# An antibody Fv against a viral glutaredoxin-domain protein

The target is a glutaredoxin domain-containing protein from a viral metagenome. The site comprises its C-terminal helix, the tail that follows and a neighbouring stretch of strands.

Target sequence: MEFEEPSKTVYTIYSKSGCTFCTKVKKLLQEKNYAFDMIDCDEYLLDDKEGFLEFIKDRAGKEYRTFPIVFRCGNFVGGFTETKKLIDIEEVFAGF

Starting Fv: VH: EVQLQESGPSLVKPSQTLSLTCSVTGDSFTSGRWSWIRKFPGNKLEYMGYIDKDNKAYYHPSLKSRISITRDTSKNQHYLQLSSVTTEDTATYYCANNSFDYWGEGTLVTVSA VL: DIVLTQSPATLSVTPGDSVSLSCRASQSVLLLLHWYQQKSHESPRLLIKYANQRESGIPSRFSGSGSGTDFTLSINSVETEDFGMYFCQQLEEGSATFGGGTKLEIK

Computed backbone of the complex, before any changes:
């Protein structure tokens, strides 16, 4: 089964149905005006869950089994908490 | 283009206050944020802190009791004061913008009796 | 405090070699890591920001990778002007710290 790659140019949110923190990270990126792709993983999890988690492990550099799964420009970030921390700190060190 | 230049005394005695100035030229920078960094003998870099556009300063915890960063927007200058210096404060001092893509040339300050 | 460990401390190479410099954080810094070059008697020069974003004017032979705790600066086909010190910096408010550096020197 082929899984959609994380974007190399924007944020990517891997999400599933019933995921409250997937909604929260989407809202965070919307409020901060970041572009993103949202990938619905329901069929991945139904059809080939172990294959999908290995696909994520290969790209995250570690096992990561909880949703949301967030990448930025192809680099693994984490879930909602990590995404919020990244954005908050980047704002502190923004230049002109 | 933005250019930064540090200035101040090159020799300071122990227990005194080290005072440095960062002069900024080029574009308007009333909205800019400015950092101070120092490099010790032995090639160790230490982030000291910054001042933001609202004149609020942020300091590395190890220096918080001794450091002051201020600015004078009418002169396009930012200031570092470090109190109660010891020989351990001997370093090259740099100013930089908050995103670290513009740096001054650095100024060596020696703390010696 | 977050400790950044850079390895190796010294890397001796011939121009034309490709090299990788390591920066490891004691706890996750997400993507909040910058790479700098500093030559003798010069100010630090920002090479890579936020793990993998090459700064404007930096040659394409420089690239960054990694996230979390393990980061790499790669230099493909080292040129004579590349010799000097390389530092990583993690970005936490009020505690942004630098690694101890890697010296890249001619063999």
């Amino acid at each position: 089964m082929e899984f959609e790659e994380p974007s190399k140019t924007v944020y990517t949110i891997y999400s599933k149905s019933g995921c409250t923190f997937c909604t929260k990270v989407k809202k965070l990126l919307q409020e901060k005006n970041y572009a993103f792709d949202m990938i619905d993983c329901d069929e991945y999890l139904l059809d080939d869950k172990e294959g999908f988690l290995e696909f994520i492990k290969d790209r995250a550099g570690k096992e990561y089994r909880t949703f949301p799964i967030v990448f930025r420009c192809g680099n693994f970030v984490g879930g909602f908490t990590e995404t919020k921390k990244l954005i908050d700190i980047e704002e502190v060190f923004a230049g002109f | 283009e933005v250019q930064l230049q540090e200035s101040g005394p090159s020799l300071v005695k122990p227990s005194q206050t080290l005072s440095l100035t960062c002069s900024v030229t080029g574009d308007s920078f009333t909205s800019g944020r400015w950092s101070w960094i120092r490099k010790f003998p032995g090639n160790k870099l230490e982030y000291m802190g910054y001042i933001d556009k609202d004149n609020k300063a942020y300091y590395h915890p190890s220096l918080k009791s001794r450091i002051s960063i201020t600015r004078d927007t009418s002169k396009n200058q930012h200031y570092l004061q470090l109190s109660s210096v010891t020989t351990e404060d001997t370093a090259t001092y740099y100013c930089a913008n908050n995103s670290f893509d513009y740096w001054g040339e650095g100024t060596l300050v020696t703390v010696s009796a | 405090d977050i400790v950044l460990t850079q390895s190796p401390a010294t890397l001796s190479v011939t121009p034309g070699d490709s090299v990788s410099l390591s920066c490891r954080a004691s706890q996750s810094v997400l993507l909040l890591l910058h790479w700098y070059q500093q030559k003798s008697h010069e100010s630090p020069r920002l090479l890579i920001k936020y793990a993998n974003q090459r700064e404007s004017g930096i040659p394409s032979r420089f690239s960054g990778s990694g996230s979390g705790t393990d980061f790499t600066l790669s230099i493909n086909s080292v040129e004579t002007e590349d010799f000097g010190m390389y530092f990583c910096q993690q970005l936490e408010e009020g505690s942004a710290t630098f690694g101890g550096g890697t010296k890249l020197e001619i063999k």

Binder residues carry HC (heavy chain) or LC (light chain) and are numbered sequentially along each chain; unprefixed residues are the target's. All structures and binding outcomes here come from computation, not measurement. Each mutant is compared with the reference, the leading design at that point, which is initially the starting Fv.

## The C-terminal helix

What does HC R33->L do? This CDR-H1 arginine hydrogen-bonds to the backbone of E91 and V92.

Result: predicted binding is essentially unchanged, and the swap is not kept. Leucine lies against V92 and F93, while HC N98 shifts its hydrogen bond from the V92 backbone to that of A94. Nonpolar contact apparently compensates for the arginine's bonds.

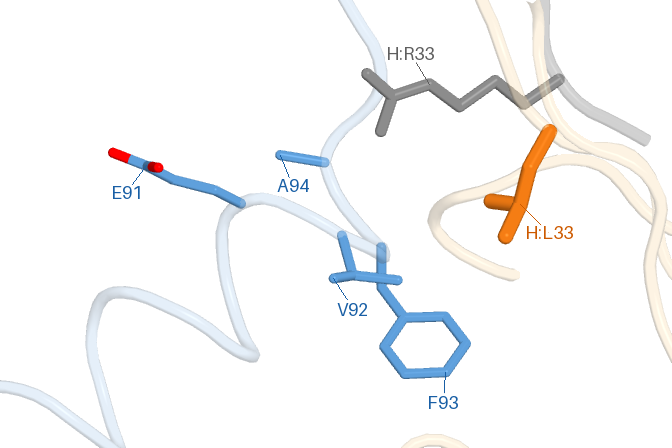
HC R33->L beside E91, V92, F93 and A94, with the old side chain gray, the new one orange and target residues blue. Each close-up shows one of several predicted models, with close polar atoms joined by dashes; the description keeps to bonds found in a majority of the models.

How does HC Y50->E + LC L32->Q fare? The tyrosine rests on V92, and the leucine on L86 and I89.

Result: the predicted effect is strongly negative, and the mutant cannot be placed reliably on the target. Both swaps bring polar groups to greasy surfaces, which probably costs water without offering partners, but their shares cannot be separated.

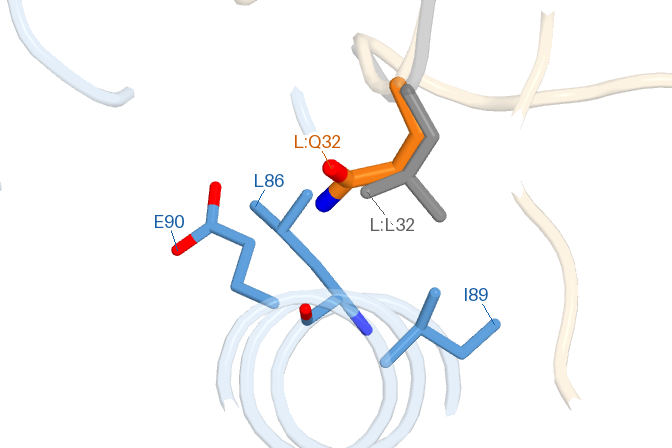
LC L32->Q near L86, I89 and E90, with the mutant overlaid on the reference pose.

What about two aromatics, HC R33->W + LC L32->F? They replace the arginine bonded to the E91 and V92 backbone and the leucine touching L86 and I89.

Result: the pair is predicted to weaken binding greatly, again with no trustworthy binding geometry. Rigid rings may be too bulky here, though either swap could be responsible.

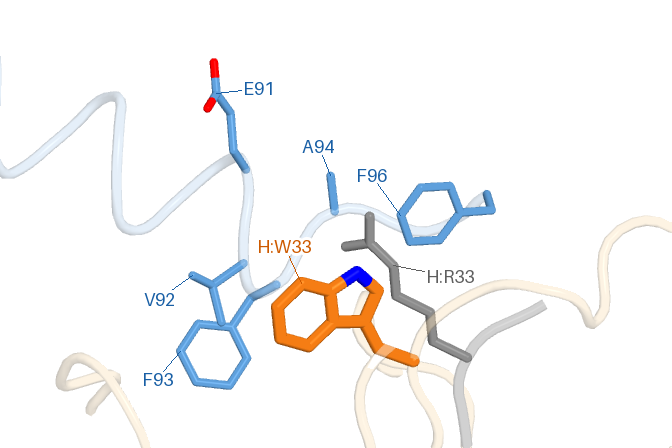
HC R33->W with E91, V92, F93, A94 and F96.

## CDR-L1 and the F93 patch

What follows from LC L31->H? This leucine bridges strand and helix, touching R72, N75 and L86.

Result: the predicted effect is negative. Histidine keeps contact with R72 and L86 and hydrogen-bonds to R72 and E90. However, LC L30 leaves E82 and K85, and HC R33 loses its bond to V92. The new bonds seem to come at the expense of the surrounding fit.

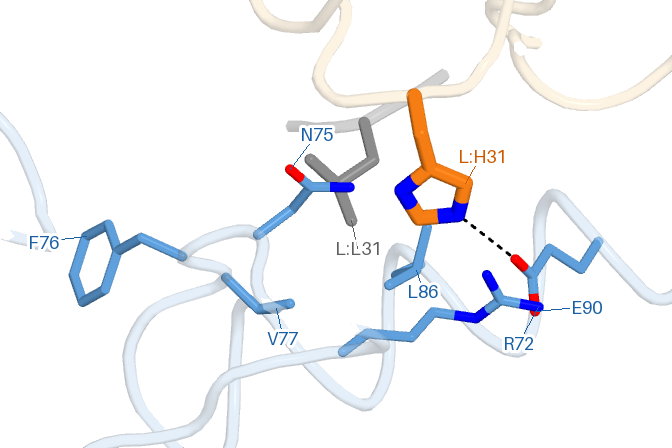
LC L31->H among R72, N75, F76, V77, L86 and E90.

In CDR-H3, what comes of HC F100->Y + HC Y102->G? The phenylalanine sits against F93, whereas the tyrosine has no lasting contact with the target.

Result: binding is predicted to weaken sharply. Neither new residue holds the target, and the bonds from HC R33 to E91 and HC N98 to V92 disappear. The added hydroxyl may suit the nonpolar patch poorly, or glycine may loosen the loop.

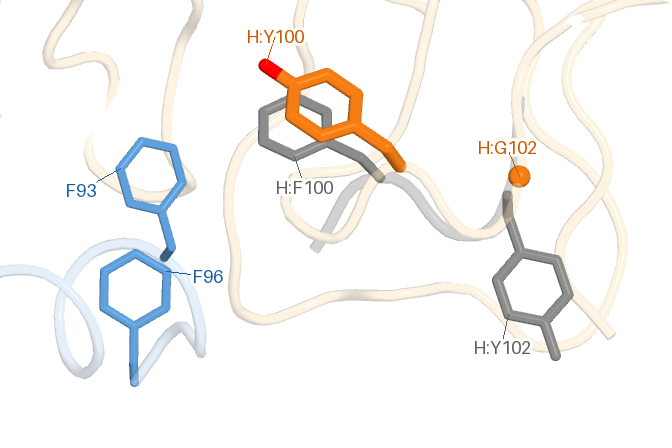
HC F100->Y + HC Y102->G, shown with F93 and F96.

What happens with HC R33->L + LC L31->R? The original arginine binds the E91 and V92 backbone, and the original leucine meets R72, N75 and L86.

Result: the predicted effect is heavily negative, and no dependable complex emerges. Since HC R33->L alone is neutral, suspicion falls on LC R31, which would put a positive charge near R72 and remove a nonpolar partner for L86.

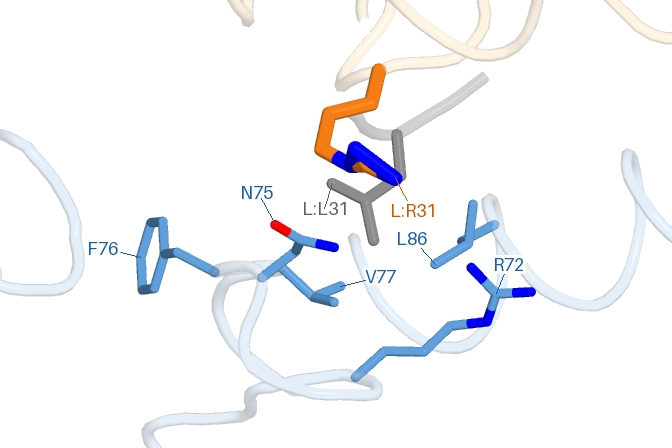
LC L31->R beside R72, N75, F76, V77 and L86.

Where does LC L30->P + LC Y50->S lead? The leucine lies along E82, K85 and L86, and the tyrosine against E90.

Result: this mutant is predicted to weaken binding substantially. Proline loses hold of the target, and serine hydrogen-bonds to R72. New contacts appear, including HC S28 with F96 and HC Y47 with F93, but the salt bridge from LC E92 to K85 and the bond from HC R33 to V92 break. The Fv seems to sit differently.

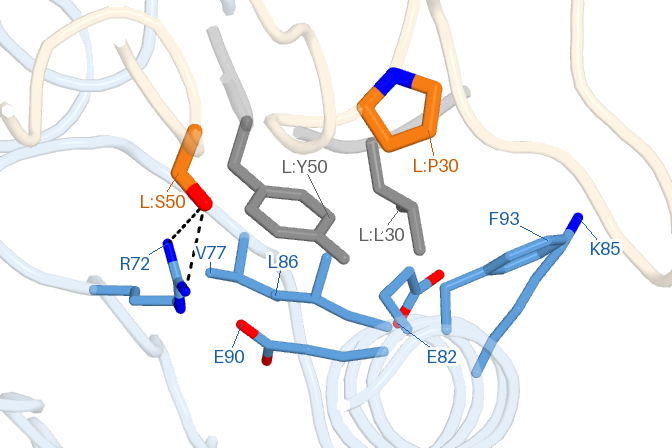
LC L30->P + LC Y50->S with R72, V77, E82, K85, L86, E90 and F93.

And LC L30->P alone, replacing that same leucine on E82, K85 and L86?

Result: the predicted effect is again strongly negative. Proline stays off the target, and the same salt bridge and hydrogen bond vanish, although LC Y50 now touches R72 and bonds to E90. This swap is therefore enough for a large loss, probably because proline is short and constrains CDR-L1.

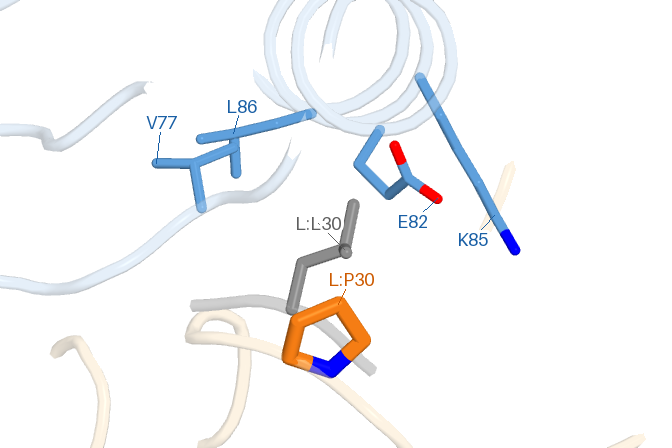
LC L30->P near V77, E82, K85 and L86.

## The helix end and tail

How does the interface respond to HC N98->G + LC E92->S? The asparagine bonds to the V92 backbone and touches F93, while the glutamate forms the salt bridge with K85.

Result: the pair is predicted to strengthen binding and becomes the reference. Glycine only grazes F93 and A94, serine brushes I89 and F93, and HC R33 loses its bond to E91. These contacts do not explain the gain. Smaller residues may let the helix settle better, but neither swap is tested alone.

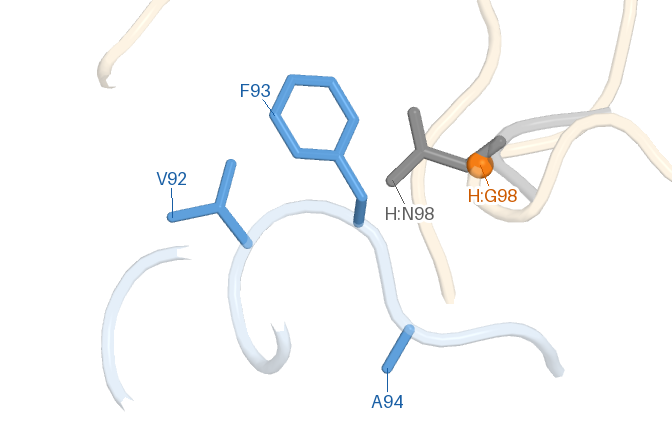
HC N98->G next to V92, F93 and A94.

On this background, what does HC R33->P + LC N52->Y do? The arginine now touches V92 and bonds to its backbone; the CDR-L2 asparagine only just reaches C73 and N75.

Result: the predicted effect is positive, and both swaps carry forward. Proline keeps the V92 contact without a hydrogen bond. Tyrosine lies against C73 and N75 and hydrogen-bonds to R72, while LC A96 loses touch with F93. A firmer hold on the strands or a stiffer CDR-H1 could account for the gain.

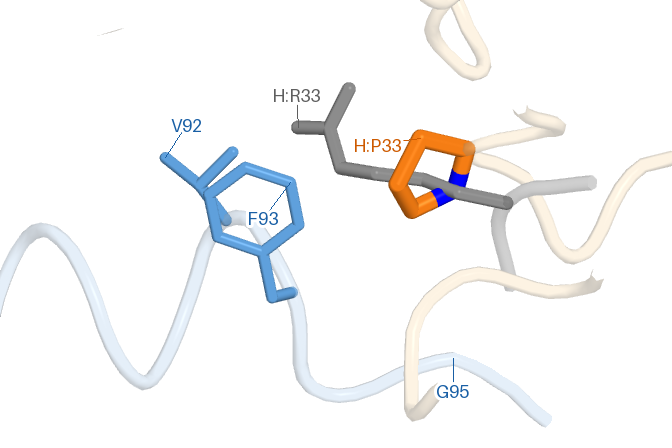
HC R33->P with V92, F93 and G95.

Does HC D101->P matter, when this aspartate has no persistent contact with the target?

Result: the swap is predicted to weaken binding. Proline does not engage the target either, and HC W34 and HC N97 lose F96. The effect is presumably indirect, through the shape of CDR-H3.

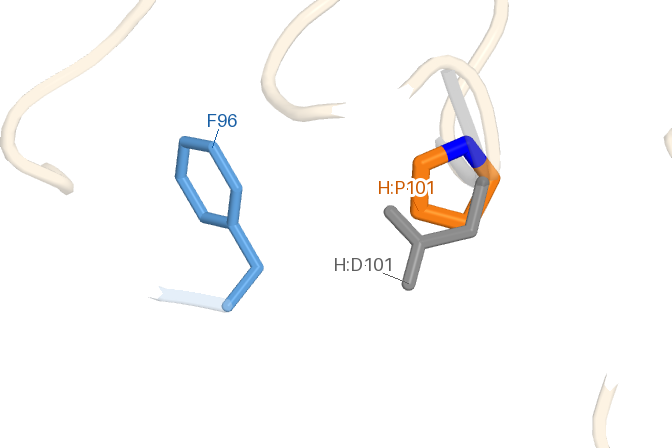
HC D101->P, drawn with F96.

What about HC S99->Q? The serine's main chain hydrogen-bonds to the main chain of F93.

Result: the predicted effect is neutral, so the reference stands. Glutamine preserves that bond, touches A94 and bonds to its backbone. HC W34 and HC N97 again lose F96, a loss the A94 contacts may offset.

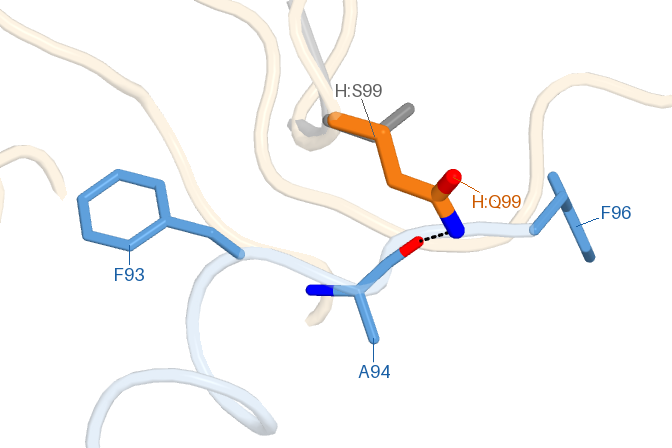
HC S99->Q beside F93, A94 and F96.

## Along the helix face

What does the isomer swap LC L30->I bring, where leucine meets E82, K85 and L86?

Result: it is predicted to strengthen binding, and this mutant is the new reference. Isoleucine retains E82 and K85 but trades L86 for V77 on the strand. Its branching nearer the backbone seems to fit between helix and strand, with a reach that proline lacks.

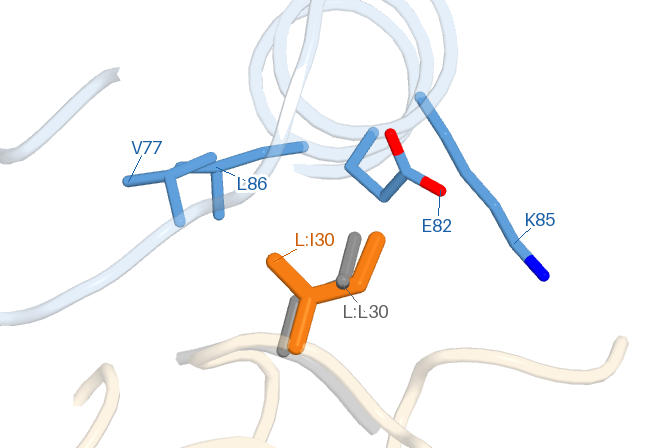
LC L30->I among V77, E82, K85 and L86.

How does HC S31->F + LC L91->I compare? The serine skims G95, and the leucine rests on F93.

Result: predicted binding stays about level, and neither swap is adopted. Phenylalanine only brushes F96, while isoleucine touches I89 as well as F93. The chemistry suits these nonpolar surfaces but apparently adds little overall.

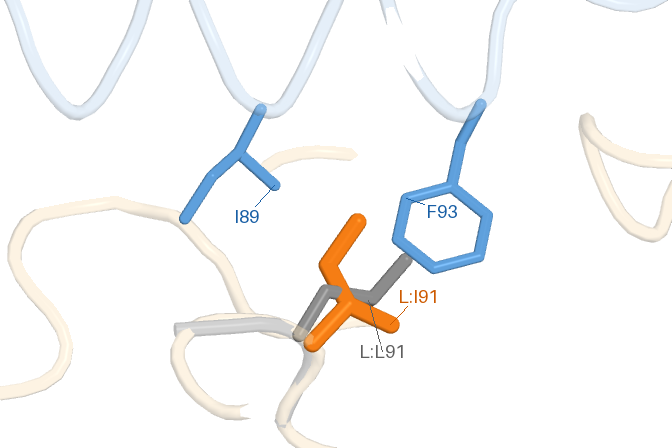
LC L91->I with I89 and F93.

What happens with HC S99->F, at the serine whose main chain bonds to F93?

Result: the predicted effect is negative, and the reference is retained. The ring lies against F93, but the main-chain bond is gone. Glutamine keeps that bond at no net cost, which suggests it is worth more than added aromatic contact.

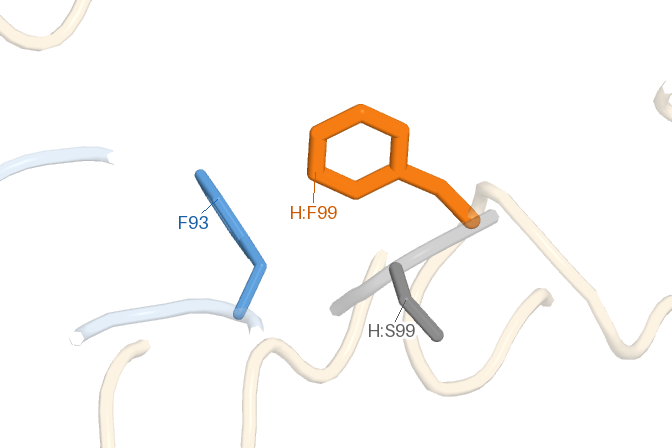
HC S99->F near F93, with the reference binder overlaid on the mutant's pose.

## What the target wants

The best design carries HC R33->P + HC N98->G + LC L30->I + LC N52->Y + LC E92->S. It is predicted to bind far more strongly than the starting Fv, and its interface is modelled with confidence.

Final Fv: VH: EVQLQESGPSLVKPSQTLSLTCSVTGDSFTSGPWSWIRKFPGNKLEYMGYIDKDNKAYYHPSLKSRISITRDTSKNQHYLQLSSVTTEDTATYYCANGSFDYWGEGTLVTVSA VL: DIVLTQSPATLSVTPGDSVSLSCRASQSVILLLHWYQQKSHESPRLLIKYAYQRESGIPSRFSGSGSGTDFTLSINSVETEDFGMYFCQQLSEGSATFGGGTKLEIK

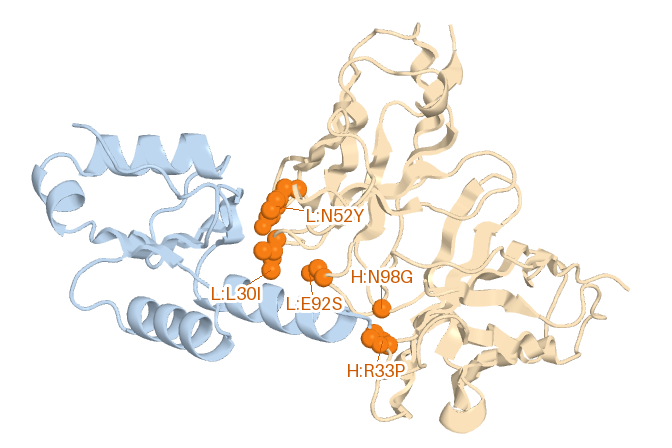
The final complex, with the target pale blue, the binder pale orange and side chains that differ from the start as orange spheres.

The predictions favor nonpolar cover along the helix. HC P33 and HC Y50 meet V92 and F93, and HC F100 and LC L91 also close around F93. Aliphatic side chains suit CDR-L1: LC I30 at V77, E82 and K85, LC L31 at N75 and L86, and LC L32 at L86 and I89. LC Y50 covers E90, while HC V2, HC W34 and HC N97 receive F96.

Polar contacts complete the interface: HC S99 with the F93 backbone, LC Y52 with R72, LC S67 with the F76 backbone, and LC S92 and LC E93 with K85. Small residues at HC 98 and LC 92 are favored as a pair, as are proline at HC 33 and tyrosine at LC 52.

The predictions disfavor proline at LC 30 or HC 101, histidine and probably arginine at LC 31, and phenylalanine at HC 99. Polar or bulky replacements at LC 32, glutamate at HC 50, tryptophan at HC 33, and HC F100->Y + HC Y102->G also warrant caution, though they are seen only in combinations.